The target is the XisI protein from the cyanobacterial order Oscillatoriales, or possibly one domain of it. The binder, a nanobody, addresses a site made of several strands, a neighbouring helix and nearby loops.

Target sequence: MDRLKRYREIVQEVFTDYHQINQKSGSTTESALAFDQLQDQYLLLLMGWWKDERIKSVMIHIRLKDNKIWIEEDWTEEGVATDLLQKGIPPEEIVLAFHPPHLRQYSEFANAPRVTYGQSH

Starting nanobody: EVQLVESGGGLVQPGGSLTLSCAASGSTSGIFLMAWYRQAPGKKRELVAGIIYMGRTNYMDSVKGRFTISRDNAKNSVYLQMNSLRAEDTAVYYCAALVFRSRYGWTLEEYWGQGTLVTVSS

This is the structural model for those sequences.
């Protein structure tokens, strides 16, 4: 099996798992999947309301680029990279393109430029 | 568990300015939205301003152009700059946070501070 084809299958499986968990949970928010295999863009969207606030956001964004898996957005509790590792993707194939506060200590992943603003606090 | 601590309330004259601060502590990963609500005596609690993690803001109509919400994600803090204050802005101001927990679906947990009083009076 082509490595890139396998990566696409794993990524879509992980996204589908998160979507199905939300559908079964009775959540007041709705998730939607958007997969563009031509551009290798994979999105999980969340839509709904909290009181008078509109919830409409990208919760997970993965793209394939330069034969690696780039995590561009990740609001999962334990980090979507963890799900990819558990399905057999080596950490050197994963780029943490953005580091939300709960994703510290992913130093074993492929390098991406860090934004160092706020480290002087 | 997330704890929210407001500060910066007080007495101010009409036309004056005040800055409210709210710091979140505890299990702060997944804080998606932070907001200020206010409640005047005998009135329902109402949204004043909200801000999501990417900086998109929302304001109630009566404060647009006078109030500015901002967020420091590294400190898990939100600020409300209140300018051109009016008597009708007198209320207890509450900080709120909406936290996503993803383990069993996208569970929304809401947390509230204890409030800080803003009084606009001559």
């Amino acid at each position: 099996m082509d490595r890139l084809k396998r990566y696409r299958e794993i990524v879509q499986e992980v996204f589908t798992d998160y979507h199905q968990i939300n559908q079964k949970s009775g959540s007041t928010t709705e998730s939607a999947l958007a997969f563009d295999q031509l551009q290798d863009q994979y999105l999980l969207l969340l839509m709904g309301w909290w009181k008078d606030e509109r919830i409409k956001s990208v919760m997970i964004h993965i793209r394939l680029k330069d034969n690696k898996i780039w995590i561009e957005e990740d609001w999962t509790e334990e980090g979507v990279a963890t799900d990819l590792l558990q399905k057999g993707i080596p950490p050197e194939e994963i780029v943490l393109a953005f580091h939300p506060p709960h994703l510290r200590q992913y130093s074993e992943f492929a390098n991406a430029p860090r934004v160092t603003y706020g480290q002087s606090h | 568990e997330v704890q929210l601590v407001e500060s910066g309330g007080g007495l101010v004259q009409p036309g004056g300015s005040l800055t409210l601060s709210c710091a979140a502590s505890g299990s702060t990963s997944g804080i998606f939205l932070m907001a200020w609500y206010r409640q005047a005596p005998g009135k329902k609690r109402e949204l004043v301003a909200g801000i999501i993690y990417m900086g998109r803001t929302n304001y109630m109509d009566s404060v647009k152009g006078r109030f500015t919400i901002s967020r420091d994600n590294a400190k898990n803090s939100v600020y409300l700059q209140m300018n051109s204050l009016r008597a009708e802005d007198t209320a207890v101001y509450y900080c709120a946070a909406l936290v996503f927990r993803s383990r069993y679906g996208w569970t929304l947990e809401e947390y509230w501070g204890q409030g800080t009083l803003v009084t606009v009076s001559s």

The target's strands present L44, L46, W50 and M59, its helix carries Y18 and N22, and one loop runs through W75, T76, E77 and E78. All structures, and all verdicts on binding, are computed rather than measured. Numbering is sequential along each chain and follows no antibody scheme. Each step makes substitutions in the reference, the best binder so far, either in its CDR loops or in its framework.

## Step 1: F32Y+S102T

In CDR1, F32 rests on target S57 and W75. In CDR3, S102 touches target T76 and hydrogen-bonds to the E77 backbone. With these substitutions, predicted binding is about level with the reference, which stays. Y32 adds target I55 while T102 loses the hydrogen bond, so small effects may cancel.

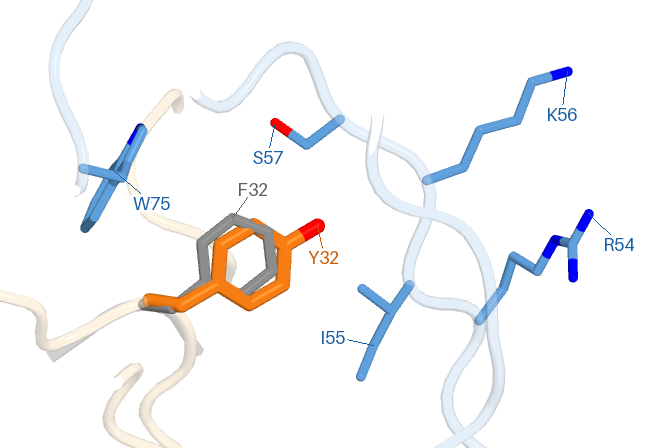
F32Y near target I55, S57 and W75, with the old side chain gray, the new one orange and target residues blue. In every panel, a dashed line is a polar contact in that particular model; the text counts only contacts that most of the models share.

## Step 2: L33N+N58R+W106I

L33 in CDR1 touches target W50 and E53, and N58 in CDR2 hydrogen-bonds to E53. W106 in CDR3 nestles among target N22, L44, L46, M59, I60, W75 and T76. The combination is predicted to harm binding and is dropped. No reliable pose emerges, so lost hydrophobic contact is only a plausible cause.

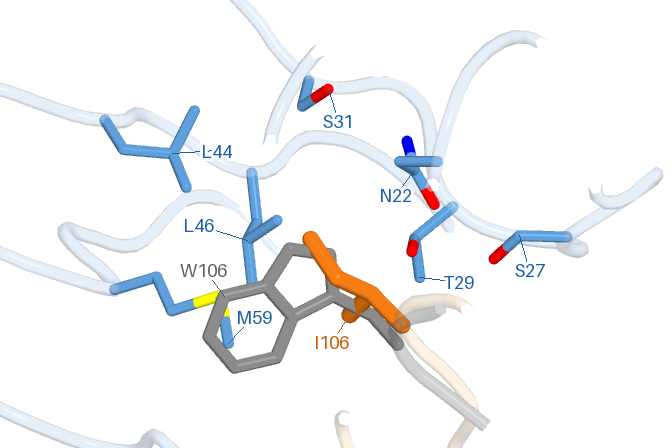
W106I near target N22, L44, L46 and M59.

## Step 3: F32Y+G50A

F32 lies against target S57 and W75, while G50 in CDR2 grazes target E53. The pair yields a binder expected to grip more firmly, and it becomes the reference. Binder Y32 and F100 both gain target I55. A50 adds no contact, but alanine may steady the backbone. Neither substitution is tested alone.

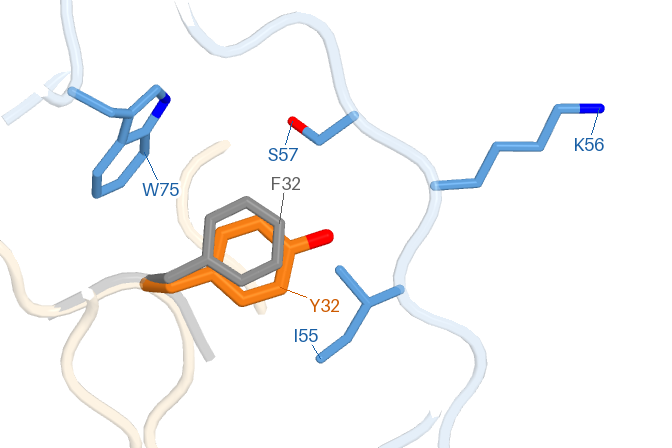
F32Y near target I55, K56, S57 and W75.

## Step 4: Y53L+R101A+E110D

Y53 in CDR2 hydrogen-bonds to target E73 and touches W75. In CDR3, R101 meets target E77, while E110 hydrogen-bonds to target W50 and forms a salt bridge with K51. Swapping these in leaves a roughly equal predicted binder, and the reference stays. L53 keeps W75 and D110 keeps W50, suggesting that the lost polar contacts are dispensable.

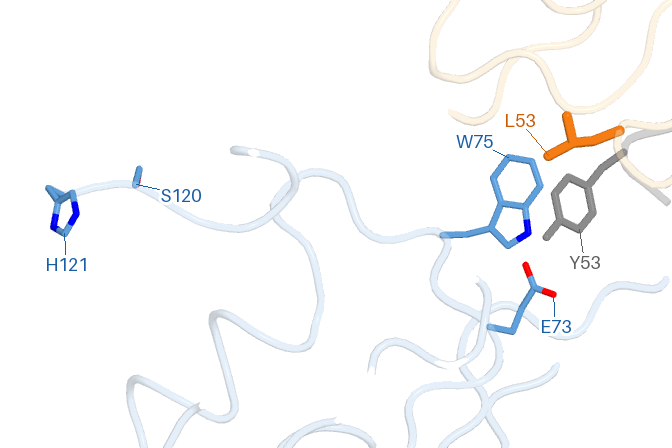
Y53L near target E73 and W75.

## Step 5: Y53F+F100D

Y53 contacts target E73 and W75, and F100 in CDR3 covers target L46, I55 and M59. Predicted binding falls far below the reference, and no pose can be trusted. Other steps tolerate losing Y53, so the likelier cause is the cost of burying a charged aspartate against hydrophobic side chains.

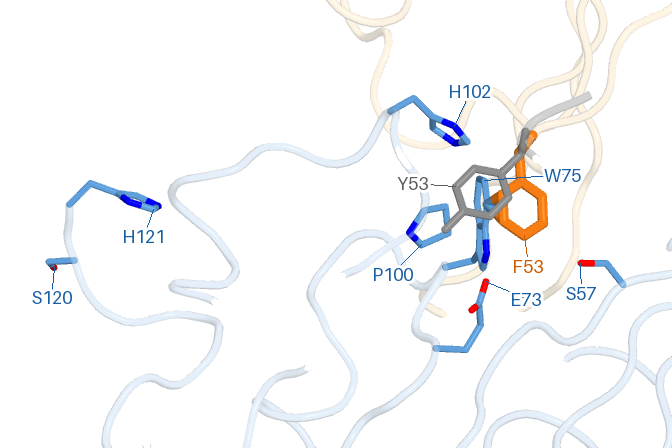
Y53F near target E73, W75 and H121.

## Step 6: Y53T+R101N

Y53 again starts against target E73 and W75, and R101 against target E77. For predicted binding, the pair is inconsequential, and the reference stays. T53 still touches W75, whereas N101 has no lasting partner. As in step 4, neither original side chain seems essential.

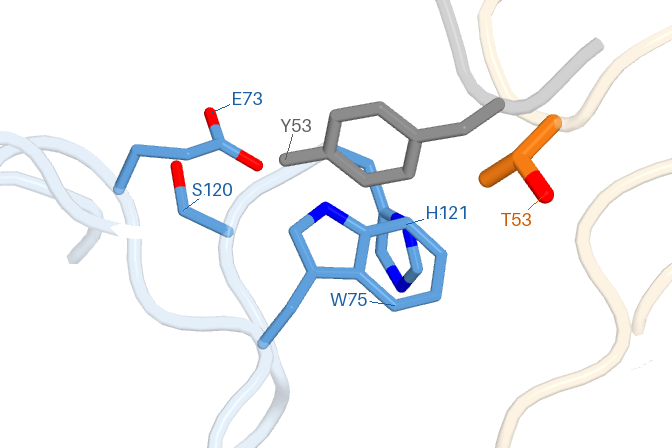
Y53T near target E73 and W75.

## Step 7: L33K+M54Q+W106I

L33 touches target W50 and E53, M54 in CDR2 brushes target Q119, and W106 fills the hydrophobic patch around target L46. The variant is modelled to grip about as firmly as the reference and is not kept. The pose shifts: I106 covers less, but binder K33 and R101 form salt bridges with target E53 and E77, respectively, which may compensate.

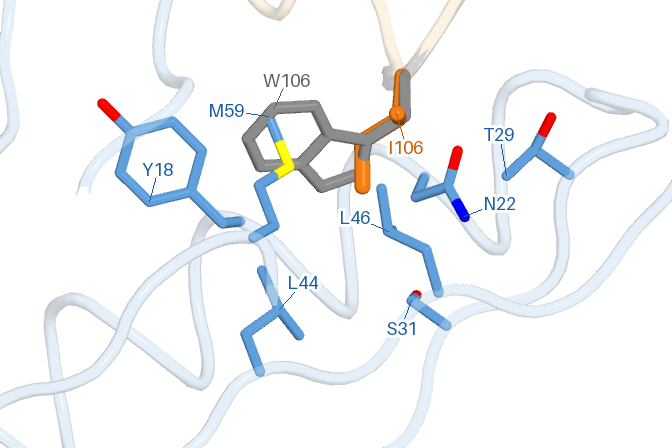
W106I near target N22, L44, L46 and M59.

## Step 8: Y53V+L98M+F100Y

Y53 meets target E73 and W75, L98 in CDR3 leans on target W50, and F100 covers target L46, I55 and M59. These swaps leave a weaker predicted binder than the reference. Without a dependable pose, the cause stays open, although a hydroxyl at position 100 may suit that nonpolar surface poorly.

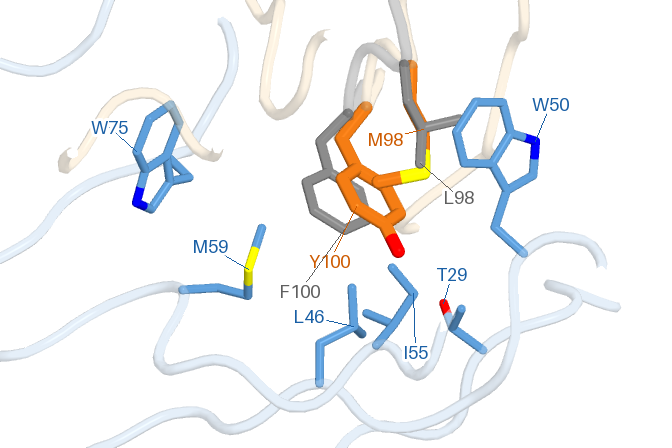
F100Y and L98M near target L46, W50, I55 and M59.

## Step 9: M54G+L98V+W106F

M54 only skims target Q119, L98 touches target W50, and W106 occupies the hydrophobic patch. Predicted binding rises greatly, making this the new reference. V98 keeps W50, and G54 has no steady contact. F106 gains target Y18 but loses I60 and W75, while binder R101 forms a salt bridge with target E77. The compact valine may fit better beside W50, but the gain cannot be assigned to one substitution.

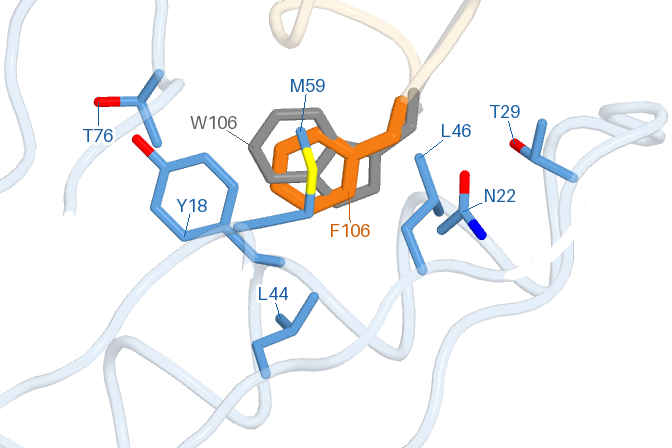
W106F near target Y18, L44, L46 and M59.

## Step 10: I31W+G105T

I31 in CDR1 grazes target W75, and G105 in CDR3 lightly meets target I21, N22 and S25. The pair is computed to harm binding and is discarded. W31 adds little. T105 presses against those helix residues, yet binder F106 loses target N22 and binder R101 loses target E77. A side chain at 105 may displace the loop.

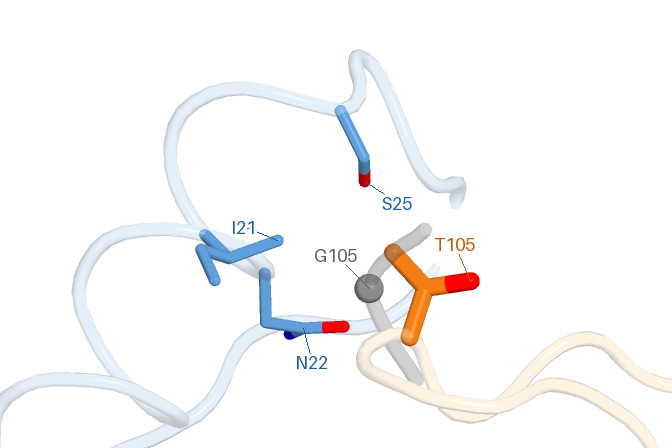
G105T near target I21, N22 and S25.

## Step 11: F100I+Y104G+F106W

Within CDR3, F100 now touches target L46, I55, S57, M59 and W75, Y104 brushes target I21 and S25, and F106 sits in the patch. The resulting binder is predicted to hold more firmly and becomes the reference. I100 keeps L46 and M59, G104 stays peripheral, and W106 regains target I60 and W75. A smaller residue at 100 may complement the larger ring at 106.

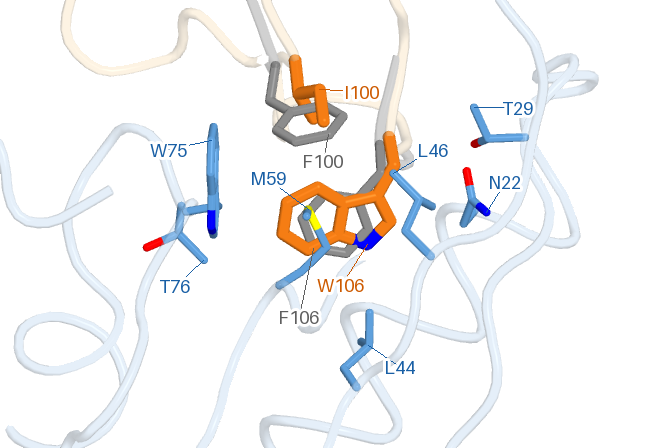
F106W and F100I near target L44, L46, M59 and W75.

## Step 12: S29D+R56K+G104Y

All three positions make only glancing contact: S29 in CDR1 with target H121, R56 in CDR2 with target R54, and G104 with target I21 and S25. The swaps leave an equally good predicted binder, and the reference stays. D29 grazes target Q105, K56 has no steady partner and Y104 remains marginal, as might be expected at an interface's rim.

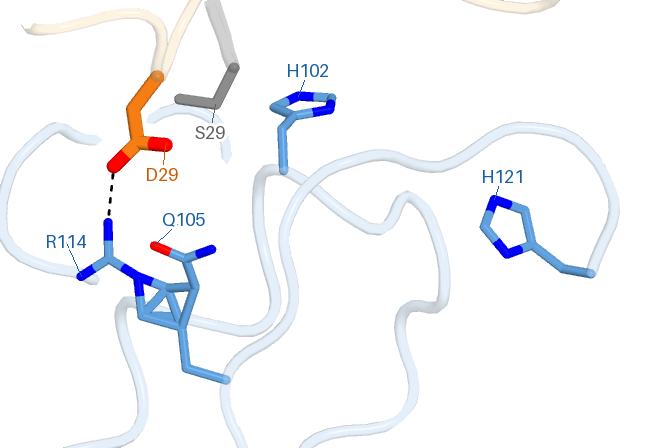
S29D near target H102, Q105 and H121.

## Step 13: S102T+W106F+E110D

S102 hydrogen-bonds to target E77, W106 fills the patch, and E110 hydrogen-bonds to target W50. Predicted binding is essentially flat, so the reference stays. T102 keeps its bonds this time, F106 covers target L44, L46 and M59, and D110 holds W50. These conservative substitutions appear to preserve each role.

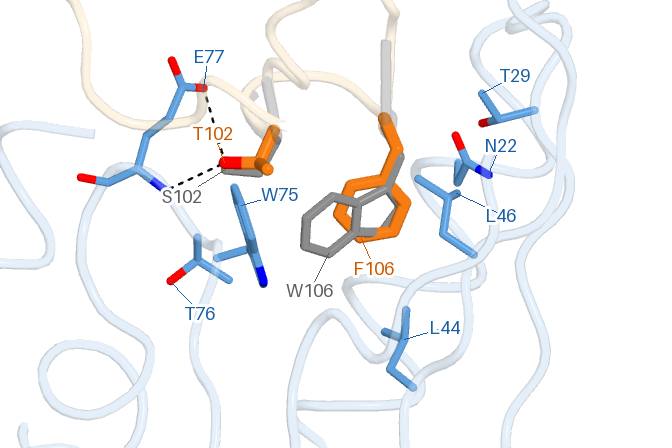
W106F and S102T near target L44, L46, T76 and E77.

## Step 14: Y53H+R101K+E110D

Y53 contacts target E73, W75 and H121, R101 touches target E77, and E110 bonds to target W50. The set makes little difference to predicted binding and is not kept. H53 retains only W75, D110 retains W50, and K101 forms a salt bridge with E77. Such a bridge may bring little because water competes for both charges.

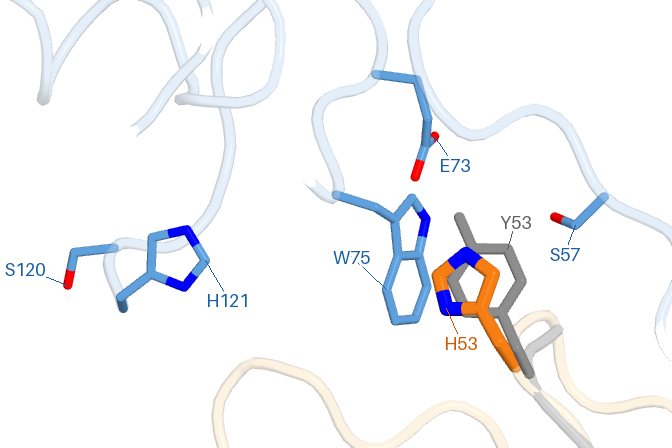
Y53H near target E73, W75 and H121.

## Step 15: V98Y+R103K

V98 sits against target W50. R103 in CDR3 bonds through its backbone to target E77 and pairs with E78. This variant is predicted to grip far less firmly than the reference. K103 preserves the arginine's contacts, but Y98 meets target K51 instead of W50, and binder L33 and Y37 lose W50 too. The bulky tyrosine probably disrupts that cluster.

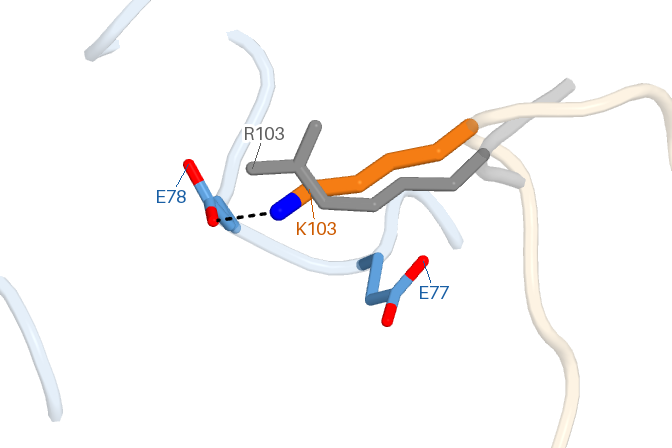
R103K near target E77 and E78.

## Step 16: R101N+S102P+G105Y

R101 touches target E77, S102 hydrogen-bonds to it, and G105 skims the target helix. The swaps leave a weaker predicted binder than the reference. N101 loses contact, Y105 meets target I21, and binder positions 102 and 103 lose their hydrogen bonds to E77. Proline lacks both a backbone NH and a hydroxyl, which may explain this, though bulk at 105 could contribute.

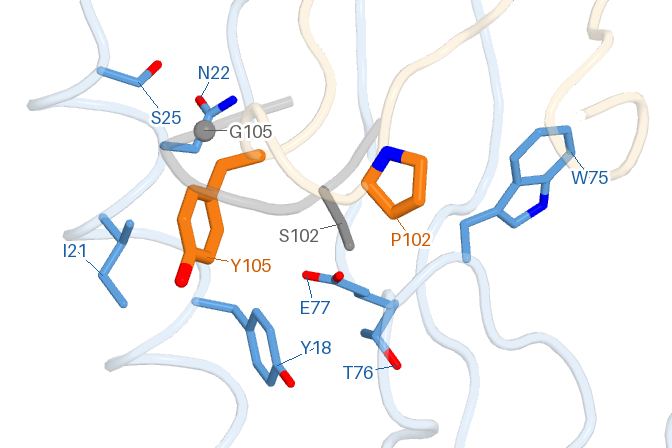
S102P and G105Y near target I21, T76 and E77.

## Step 17: G30R+A50G+V98L

G30 in CDR1 brushes target W75 and H121, A50 grazes target E53, and V98 touches target W50. Predicted binding drops below the reference. R30 gains a salt bridge with target E77, G50 loses contact, and L98 keeps W50. The contacts do not explain the drop, although two of the substitutions undo changes carried forward from steps 3 and 9.

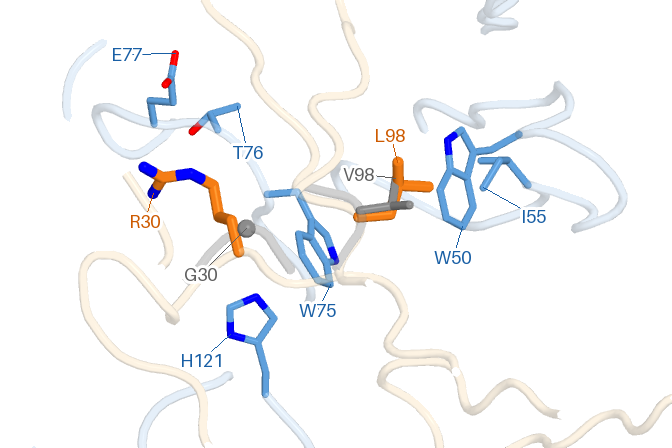
G30R and V98L near target W50, W75 and E77.

## The best design and what the target favors

The step 11 variant ranks best overall, with predicted binding far above the start. It carries F32Y+G50A+M54G+L98V+F100I+Y104G.

Final sequence: EVQLVESGGGLVQPGGSLTLSCAASGSTSGIYLMAWYRQAPGKKRELVAAIIYGGRTNYMDSVKGRFTISRDNAKNSVYLQMNSLRAEDTAVYYCAAVVIRSRGGWTLEEYWGQGTLVTVSS

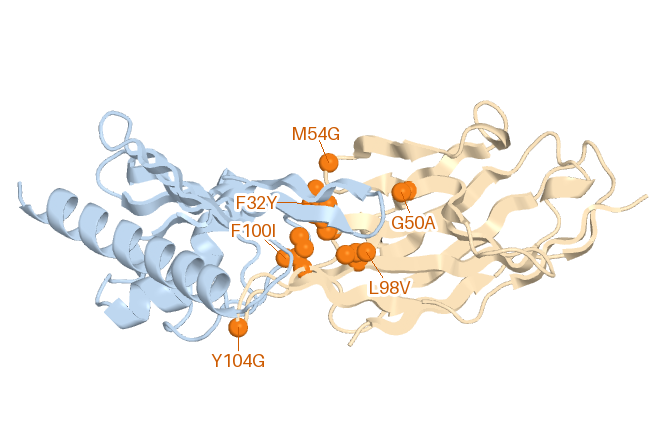
The whole final complex, with the target pale blue, the binder pale orange and side chains that differ from the start as orange spheres.

The predictions favor a hydrophobic CDR3 core over target L44, L46 and M59, with tryptophan or phenylalanine at binder position 106 and a nonpolar residue such as isoleucine at 100. Around target W50, they favor a compact valine at binder position 98, supported by L33, framework Y37 and either acidic residue at 110. Along target E77 and E78, they favor serine or threonine at binder position 102, with the hydrogen bonds intact, and the best design keeps arginine at 103.

The better variants also share binder Y32, which lies against target I55, and A50, while positions 53, 101 and 104 appear tolerant. Although each was tested only alongside other substitutions, the predictions argue against aspartate at 100, a bulky ring at 98, proline at 102 and larger replacements for G105.